Editing a minibinder against a GINS protein

The target is the GINS subunit domain-containing protein from Sulfodiicoccus acidiphilus.

Target sequence: MSLQRGKEGEVPRWLTGVTQILKPTQRLTLQELNRVLFQETQSASKPASLVPLHRDFYARVRELLNELKGQPDVSKKAESVARELVTLRLRKIMNLAFLGVQDPSIVQGMTDEELLLFSEIRELVNLYYGELIGERA

Starting binder sequence: SLQERIDPRFVRILRILARYMSEEEIEEAFREFFRTLARTPEQERFFRRQLERMREIYREIFG

The predicted pose of the binder on its target:
Amino acid sequence: MSLQRGKEGEVPRWLTGVTQILKPTQRLTLQELNRVLFQETQSASKPASLVPLHRDFYARVRELLNELKGQPDVSKKAESVARELVTLRLRKIMNLAFLGVQDPSIVQGMTDEELLLFSEIRELVNLYYGELIGERA
Amino acid sequence: SLQERIDPRFVRILRILARYMSEEEIEEAFREFFRTLARTPEQERFFRRQLERMREIYREIFG
């Protein structure tokens, strides 16, 4: 905790938090992945509920899976947990995009990959509404 | 054309989704979505073609 290096560029965390968040992001463990899945599952009945994750979460998942390659049975279980989690989250994100949710706190809880997906689906929905559905209302 | 504007978005969406979801899971999610949009038989046929087009694009990218 002692920051004898107050002159380091990572001190103004709020202003350059993106860069610092990448540095402080710890390696993901299988236990943590399971906990996130449990939390996401517990909120699965809530239509606009999304467990907030760091922007680089899926990069950490890939690193975890790479670390587990030496343990094939554990690796397969971790892959299954990750797949189930992503499936739950992507369905929620698709629904949020279909509904047009713009709440910043929800969007801030998306990873980089999820935000890109959300944005692409929003644009696709706008094309369908603008060309086929919305003009008829 | 409208499809020329749609196809590139299918490509970008599928490249993201396929990292995490199977083709079958992706199709089901979009089938549910299209079902909620269609209000006429013409729109239902259009969205059925959209699902088929998405499947074709998936195979072009990952097959």

Every structure and binding effect described here is a computational prediction, not a measurement.

The first candidate changes L to F at position 17, F to Y at 33 and L to W at 37. It is expected to reduce affinity sharply, and no reliable bound structure emerges. The original residues, on binder helices 1 and 2, cover a hydrophobic target surface that includes M94, F98 and Y129. Larger replacements may not fit there.

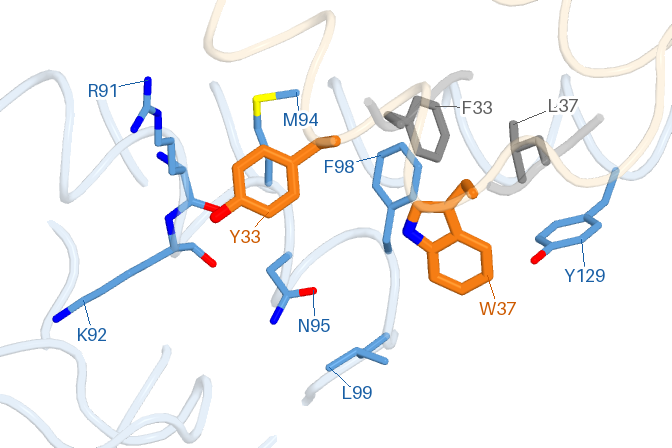
F to Y at position 33 and L to W at 37, with old side chains gray, new ones orange, and target residues including F98 and Y129 blue. Only one of the repeated predictions is pictured each time, with dashes for its possible hydrogen bonds; a bond that most other predictions lack is treated as absent in the text.

Next come Y to I at position 20, Q to N at 43 and F to Y at 46. Predicted affinity falls steeply, and the binder's placement is uncertain. Binder Y20 originally rests on target V86 and L90, while F46 on helix 3 meets target Y128 and L132. Losing one ring and adding a hydroxyl to the other could disturb both patches.

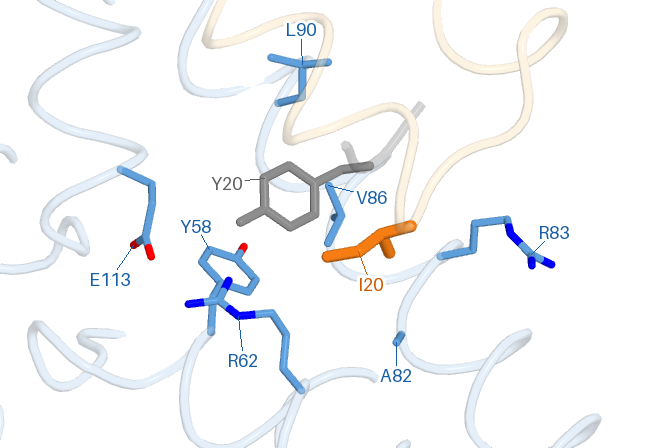
Y to I at position 20, near target V86 and L90.

Changing I to M at position 13, I to Q at 16 and E to R at 25 is expected to reduce affinity greatly. No dependable complex is predicted. In the starting binder, I13 lies against target E120, I121 and L124, and I16 against target L116 and L117. Polar glutamine is plausibly a poor partner for those leucines.

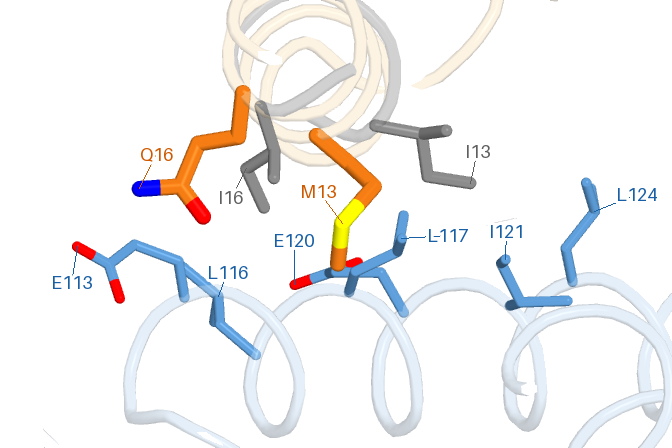
I to M at position 13 and I to Q at 16, overlaid on the earlier pose beside target L116, L117 and I121.

A candidate with M to Y at position 21 and F to W at 33 suffers a large predicted loss of affinity, with no clear binding position. The binder's loop residue M21 had touched target L90, and its F33 had met target F98 and V125. Both edits add bulk where space may be limited.

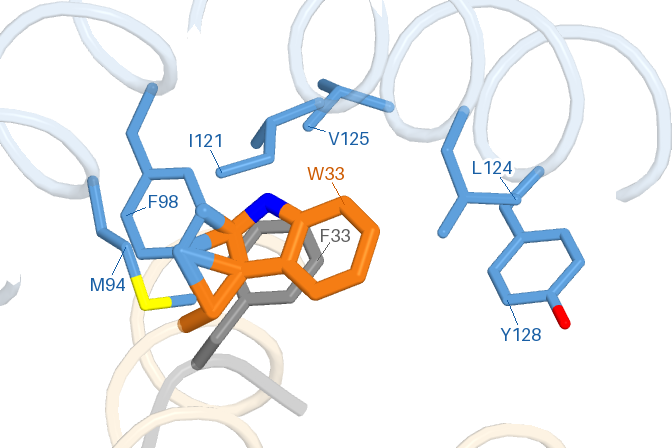
F to W at position 33, near target M94, F98 and V125.

Pairing L to H at position 2 with I to L at 16, both on helix 1, is expected to reduce affinity severely. Binder L2 normally leans on target E131, and I16 on target L116 and L117. Leucine preserves hydrophobicity at 16 but changes the branching. Without a trustworthy structure, the cause remains open.

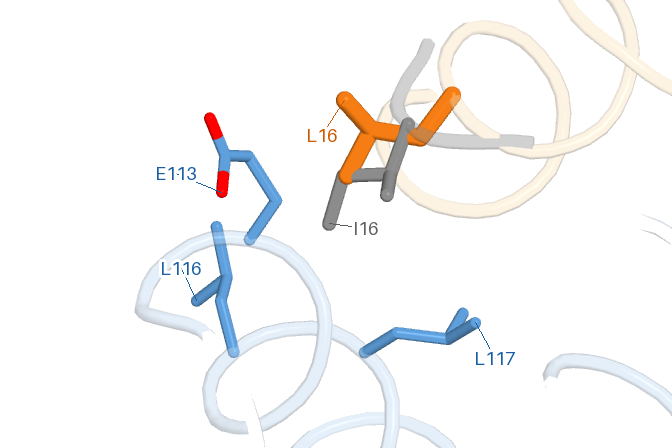
I to L at position 16, beside target L116 and L117.

The next candidate combines I to W at position 6, R to Y at 12 and Y to H at 20. Modelled affinity drops sharply. Along helix 1, position 6 loses target Y128, position 12 loses its salt bridge to target E120, and position 20 loses target L90. The binder shifts, and its F10, I16 and L17 also give up hydrophobic contacts, which gains elsewhere apparently fail to offset.

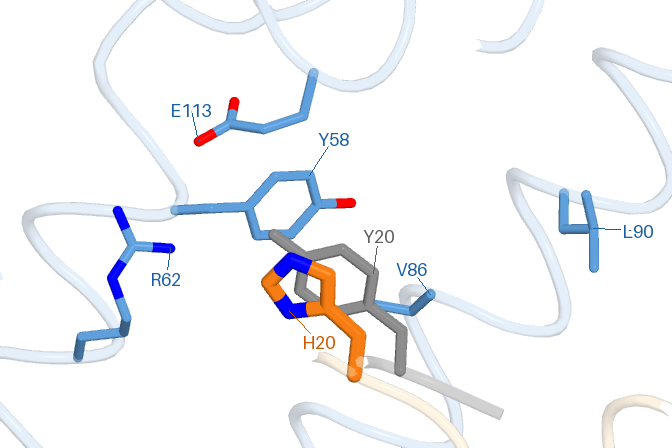
Y to H at position 20, near target V86 and L90.

Two edits, L to I at position 2 and L to V at 37, are expected to reduce affinity substantially. The bound arrangement is unresolved. Binder L2 had touched target E131, while L37 had reached target Y129 and I133. The shorter valine might not span that gap.

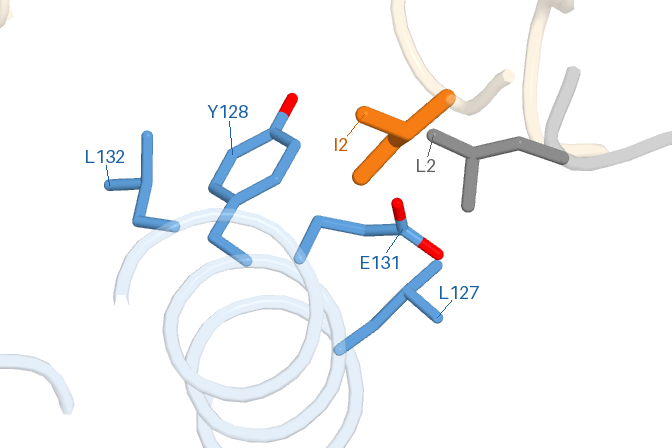
L to I at position 2, beside target L127 and E131.

With F to E at position 33 and F to W at 34, predicted affinity plunges, and the binder finds no convincing placement. These helix 2 phenylalanines originally contact target F98, V125 and Y128. Burying a charged glutamate against such a surface is likely costly, though the larger tryptophan may contribute.

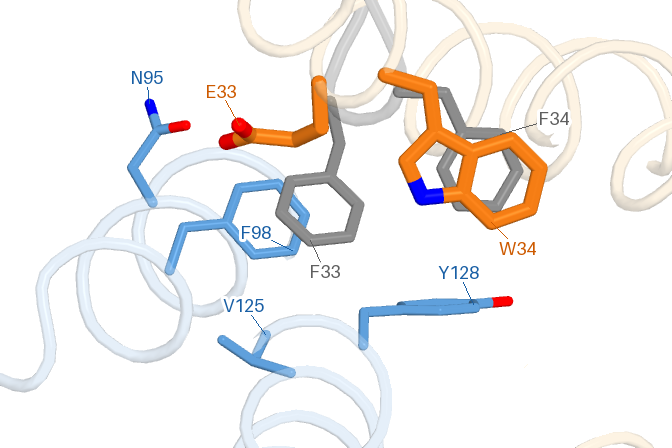
F to E at position 33 and F to W at 34, overlaid on the earlier pose near target F98, V125 and Y128.

Another candidate takes I to P at position 6, I to F at 13 and Y to R at 20. It is expected to reduce affinity greatly, and its contacts cannot be reliably assigned. Both binder isoleucines had met target L124. Proline may distort helix 1, phenylalanine may crowd the interface, and arginine brings charge toward the target's nonpolar V86 and L90.

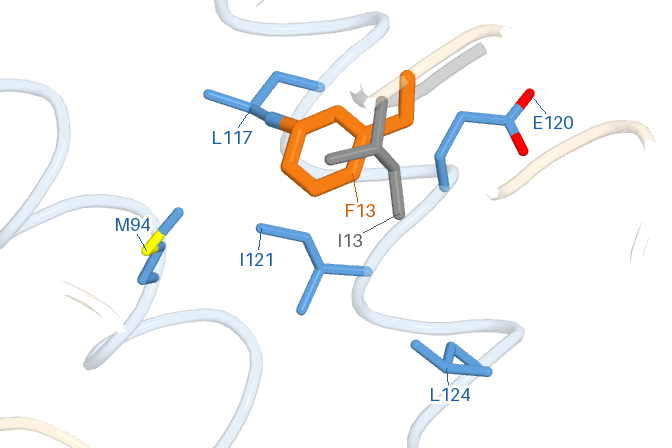
I to F at position 13, near target L117, I121 and L124.

Introducing I to E at position 6, Y to E at 20 and T to W at 40 gives far weaker predicted binding, without a credible complex. The binder's loop residue T40 had no lasting target contact. The glutamates are likelier culprits, since they put charge against target L124 and Y128 at one site and V86 and L90 at the other.

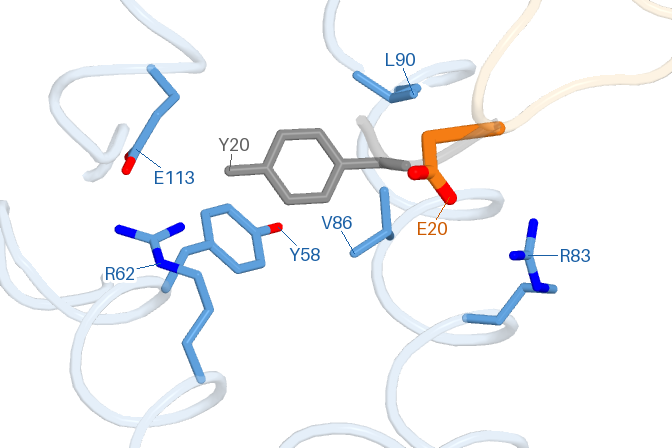
Y to E at position 20, near target R83, V86 and L90.

Changing R to K at both positions 9 and 19, on helix 1, is expected to enhance affinity. Binder K9 keeps the salt bridge to target E120, adds one to E123 and extends its packing to L127. Position 19 formerly sat near the like-charged target R62 and now makes a backbone hydrogen bond with target R83. Better electrostatics at either site could explain the gain. Both edits carry forward in what becomes the current lead.

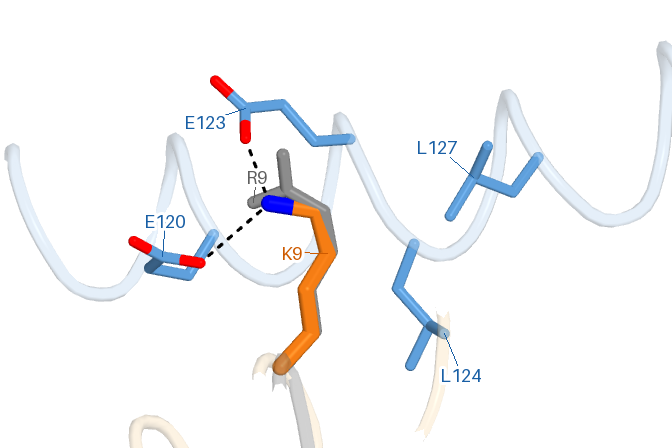
R to K at position 9, with the old binder overlaid on the new pose beside target E120, E123 and L127.

On this background, R to H at position 12 and F to I at 46 are expected to leave affinity about unchanged. Binder H12 touches target E120 without the salt bridge, and I46 touches target L132 but not Y128. That tyrosine also loses its hydrogen bond to binder Q50 but gains contact with binder M54, perhaps in partial compensation. Neither edit is kept.

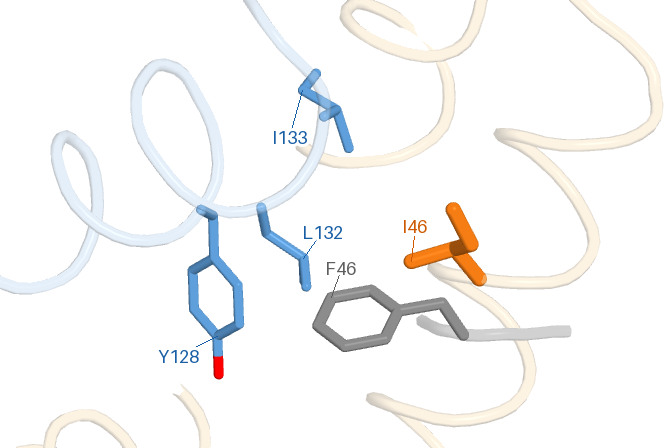
F to I at position 46, beside target Y128 and L132.

The combination of I to R at position 6, R to Y at 12 and L to H at 17 is expected to reduce affinity. The binder shifts. Position 6 trades target L124 and Y128 for salt bridges to E120 and E123, position 12 exchanges target E120 for L116, and position 17 moves from target M94 and L117 to V86 and L90. The new charge pairs seem not to make up for the displaced packing.

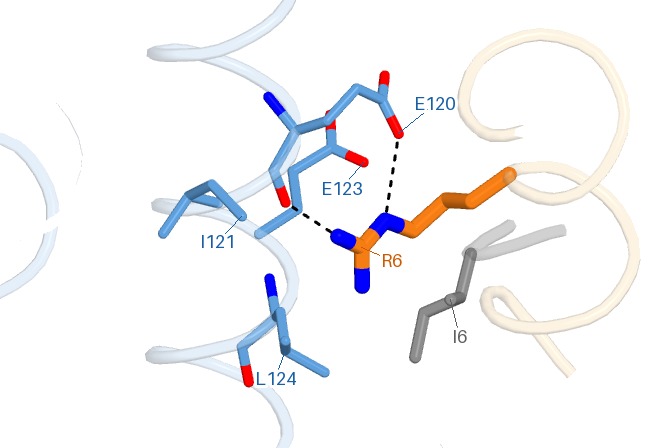
I to R at position 6, with the old binder overlaid on the new pose near target E120 and E123.

A candidate carrying F to M at position 30 and F to I at 47 has much lower predicted affinity than the current lead. On helix 2, position 30 keeps target M94 but loses F98. On helix 3, position 47 keeps target Y128 but loses I133. Salt bridges also rearrange, but the pattern suggests that the rings provide useful coverage.

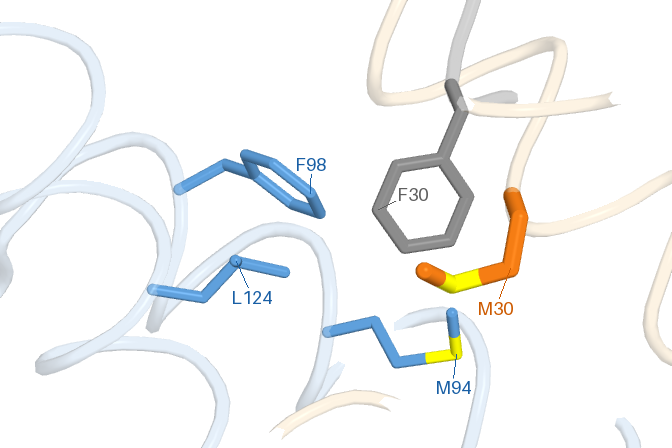
F to M at position 30, beside target M94 and F98.

Next, F to V at position 34 and F to W at 47 are expected to reduce affinity sharply. Binder V34 no longer reaches target Y128, and W47 retains Y128 but loses target I133. The binder moves, and its I6 also parts from target Y128. A larger ring at one position apparently cannot replace a missing ring at the other.

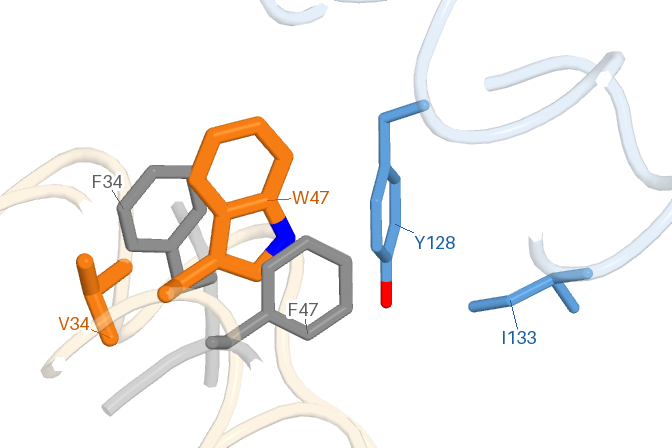
F to W at position 47 and F to V at 34, with target Y128 and I133.

Predicted affinity declines with the next candidate's edits.

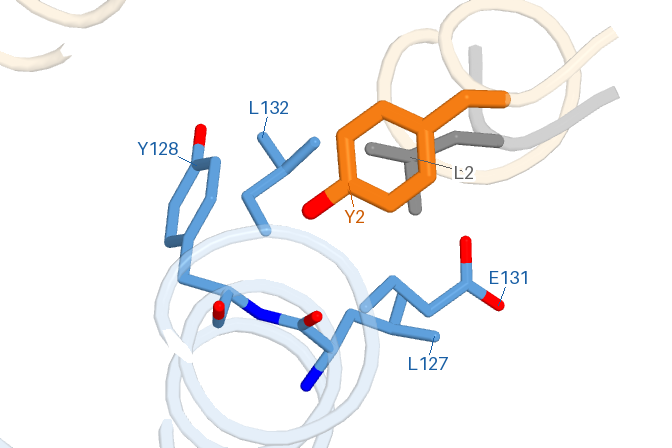
L to Y at position 2, beside target Y128, E131 and L132.

The next candidate makes Y to H at position 20, A to P at 29 and Q to Y at 43. Together they are expected to enhance affinity. Binder H20 retains target V86 and L90 and adds a backbone hydrogen bond with T87. Two previously marginal positions also engage: P29 on helix 2 sits against target M94, and Y43 on helix 3 packs against target L132 and hydrogen bonds to its backbone. These additions probably outweigh the loss of binder K19's bond to target R83. Histidine at 20 also appeared in an unfavorable combination, so its own contribution is unclear. All three edits join the current lead.

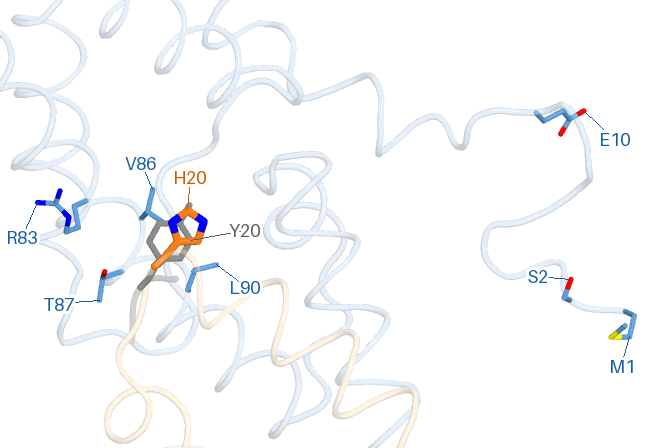
Y to H at position 20, beside target V86, T87 and L90.

Changing L to I at position 17, M to Y at 21 and E to W at 25 is expected to reduce affinity greatly, leaving no well-defined complex. In the current lead, binder L17 and M21 both contact target L90 and M94, and binder E25 pairs with target R91. Tryptophan cannot form that salt bridge, and the other edits may spoil the neighboring fit.

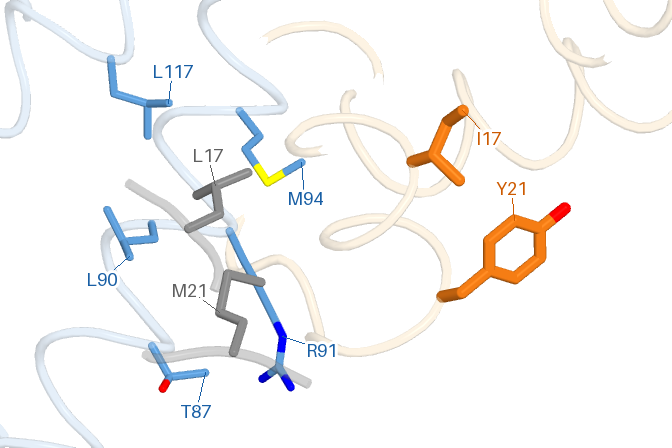
M to Y at position 21 and L to I at 17, overlaid on the earlier pose near target L90 and M94.

With I to M at position 13, I to L at 16 and Y to L at 43, computed affinity falls far below the current lead's. Position 13 moves from target E120 and I121 to E113 and L117, and position 16 lets go of target L116 and L117. Binder L43 still touches target L132 but lacks the hydrogen bond. All three replacements are hydrophobic, which suggests that hydrophobicity alone is not enough.

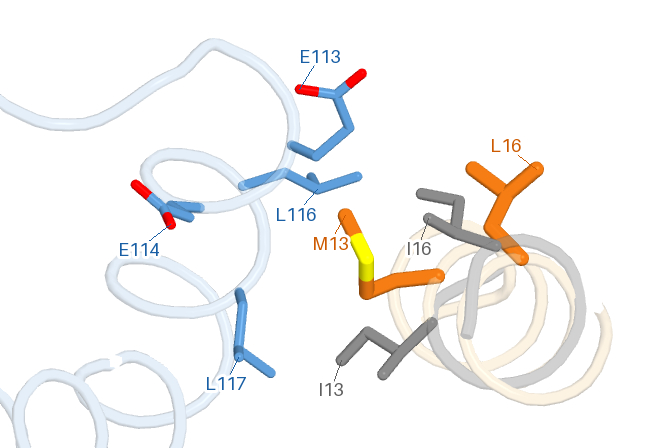
I to M at position 13 and I to L at 16, with the old binder overlaid on the new pose near target E113, L116 and L117.

The best design overall carries R to K at positions 9 and 19, Y to H at 20, A to P at 29 and Q to Y at 43. It is expected to bind more tightly than the start, and its interface is predicted with confidence.

Final binder sequence: SLQERIDPKFVRILRILAKHMSEEEIEEPFREFFRTLARTPEYERFFRRQLERMREIYREIFG

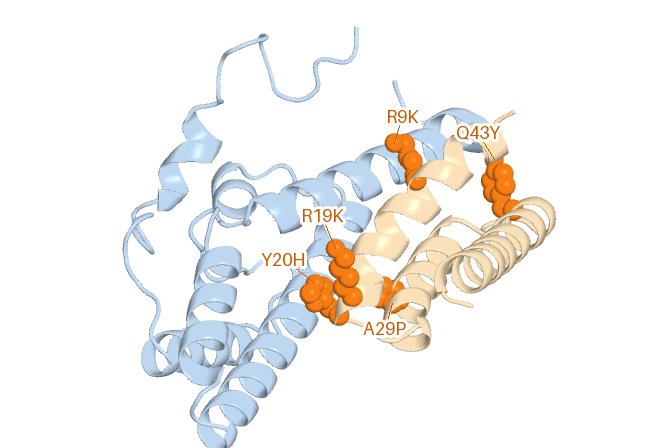
The whole final complex, with the target pale blue, the binder pale orange and side chains that differ from the start as orange spheres.

The predictions favor a binder that closely fits this target's hydrophobic helical surface. Binder I6, I13, I16, L17 and M21 supply nonpolar side chains for target L90, M94, L116, L117, I121 and L124. Binder F30, F33, F34 and F47 supply rings around target F98 and Y128, while binder L37 reaches target Y129.

Around that core, the favored side chains are polar or charged: lysine at binder position 9 for target E120 and E123, arginine at 5 for target E131, and glutamate at 25 for target R91. Histidine at 20, proline at 29 and tyrosine at 43 are favored as a set, adding packing and backbone hydrogen bonds. Binder positions 12 and 46 appear more tolerant.

Because every candidate combines edits, these preferences remain inferences. They argue against placing charge on the hydrophobic patches, enlarging or removing the core rings, and treating isoleucine, leucine and methionine as interchangeable. The predictions favor preserving the core's shape while adding complementary contacts at its edges.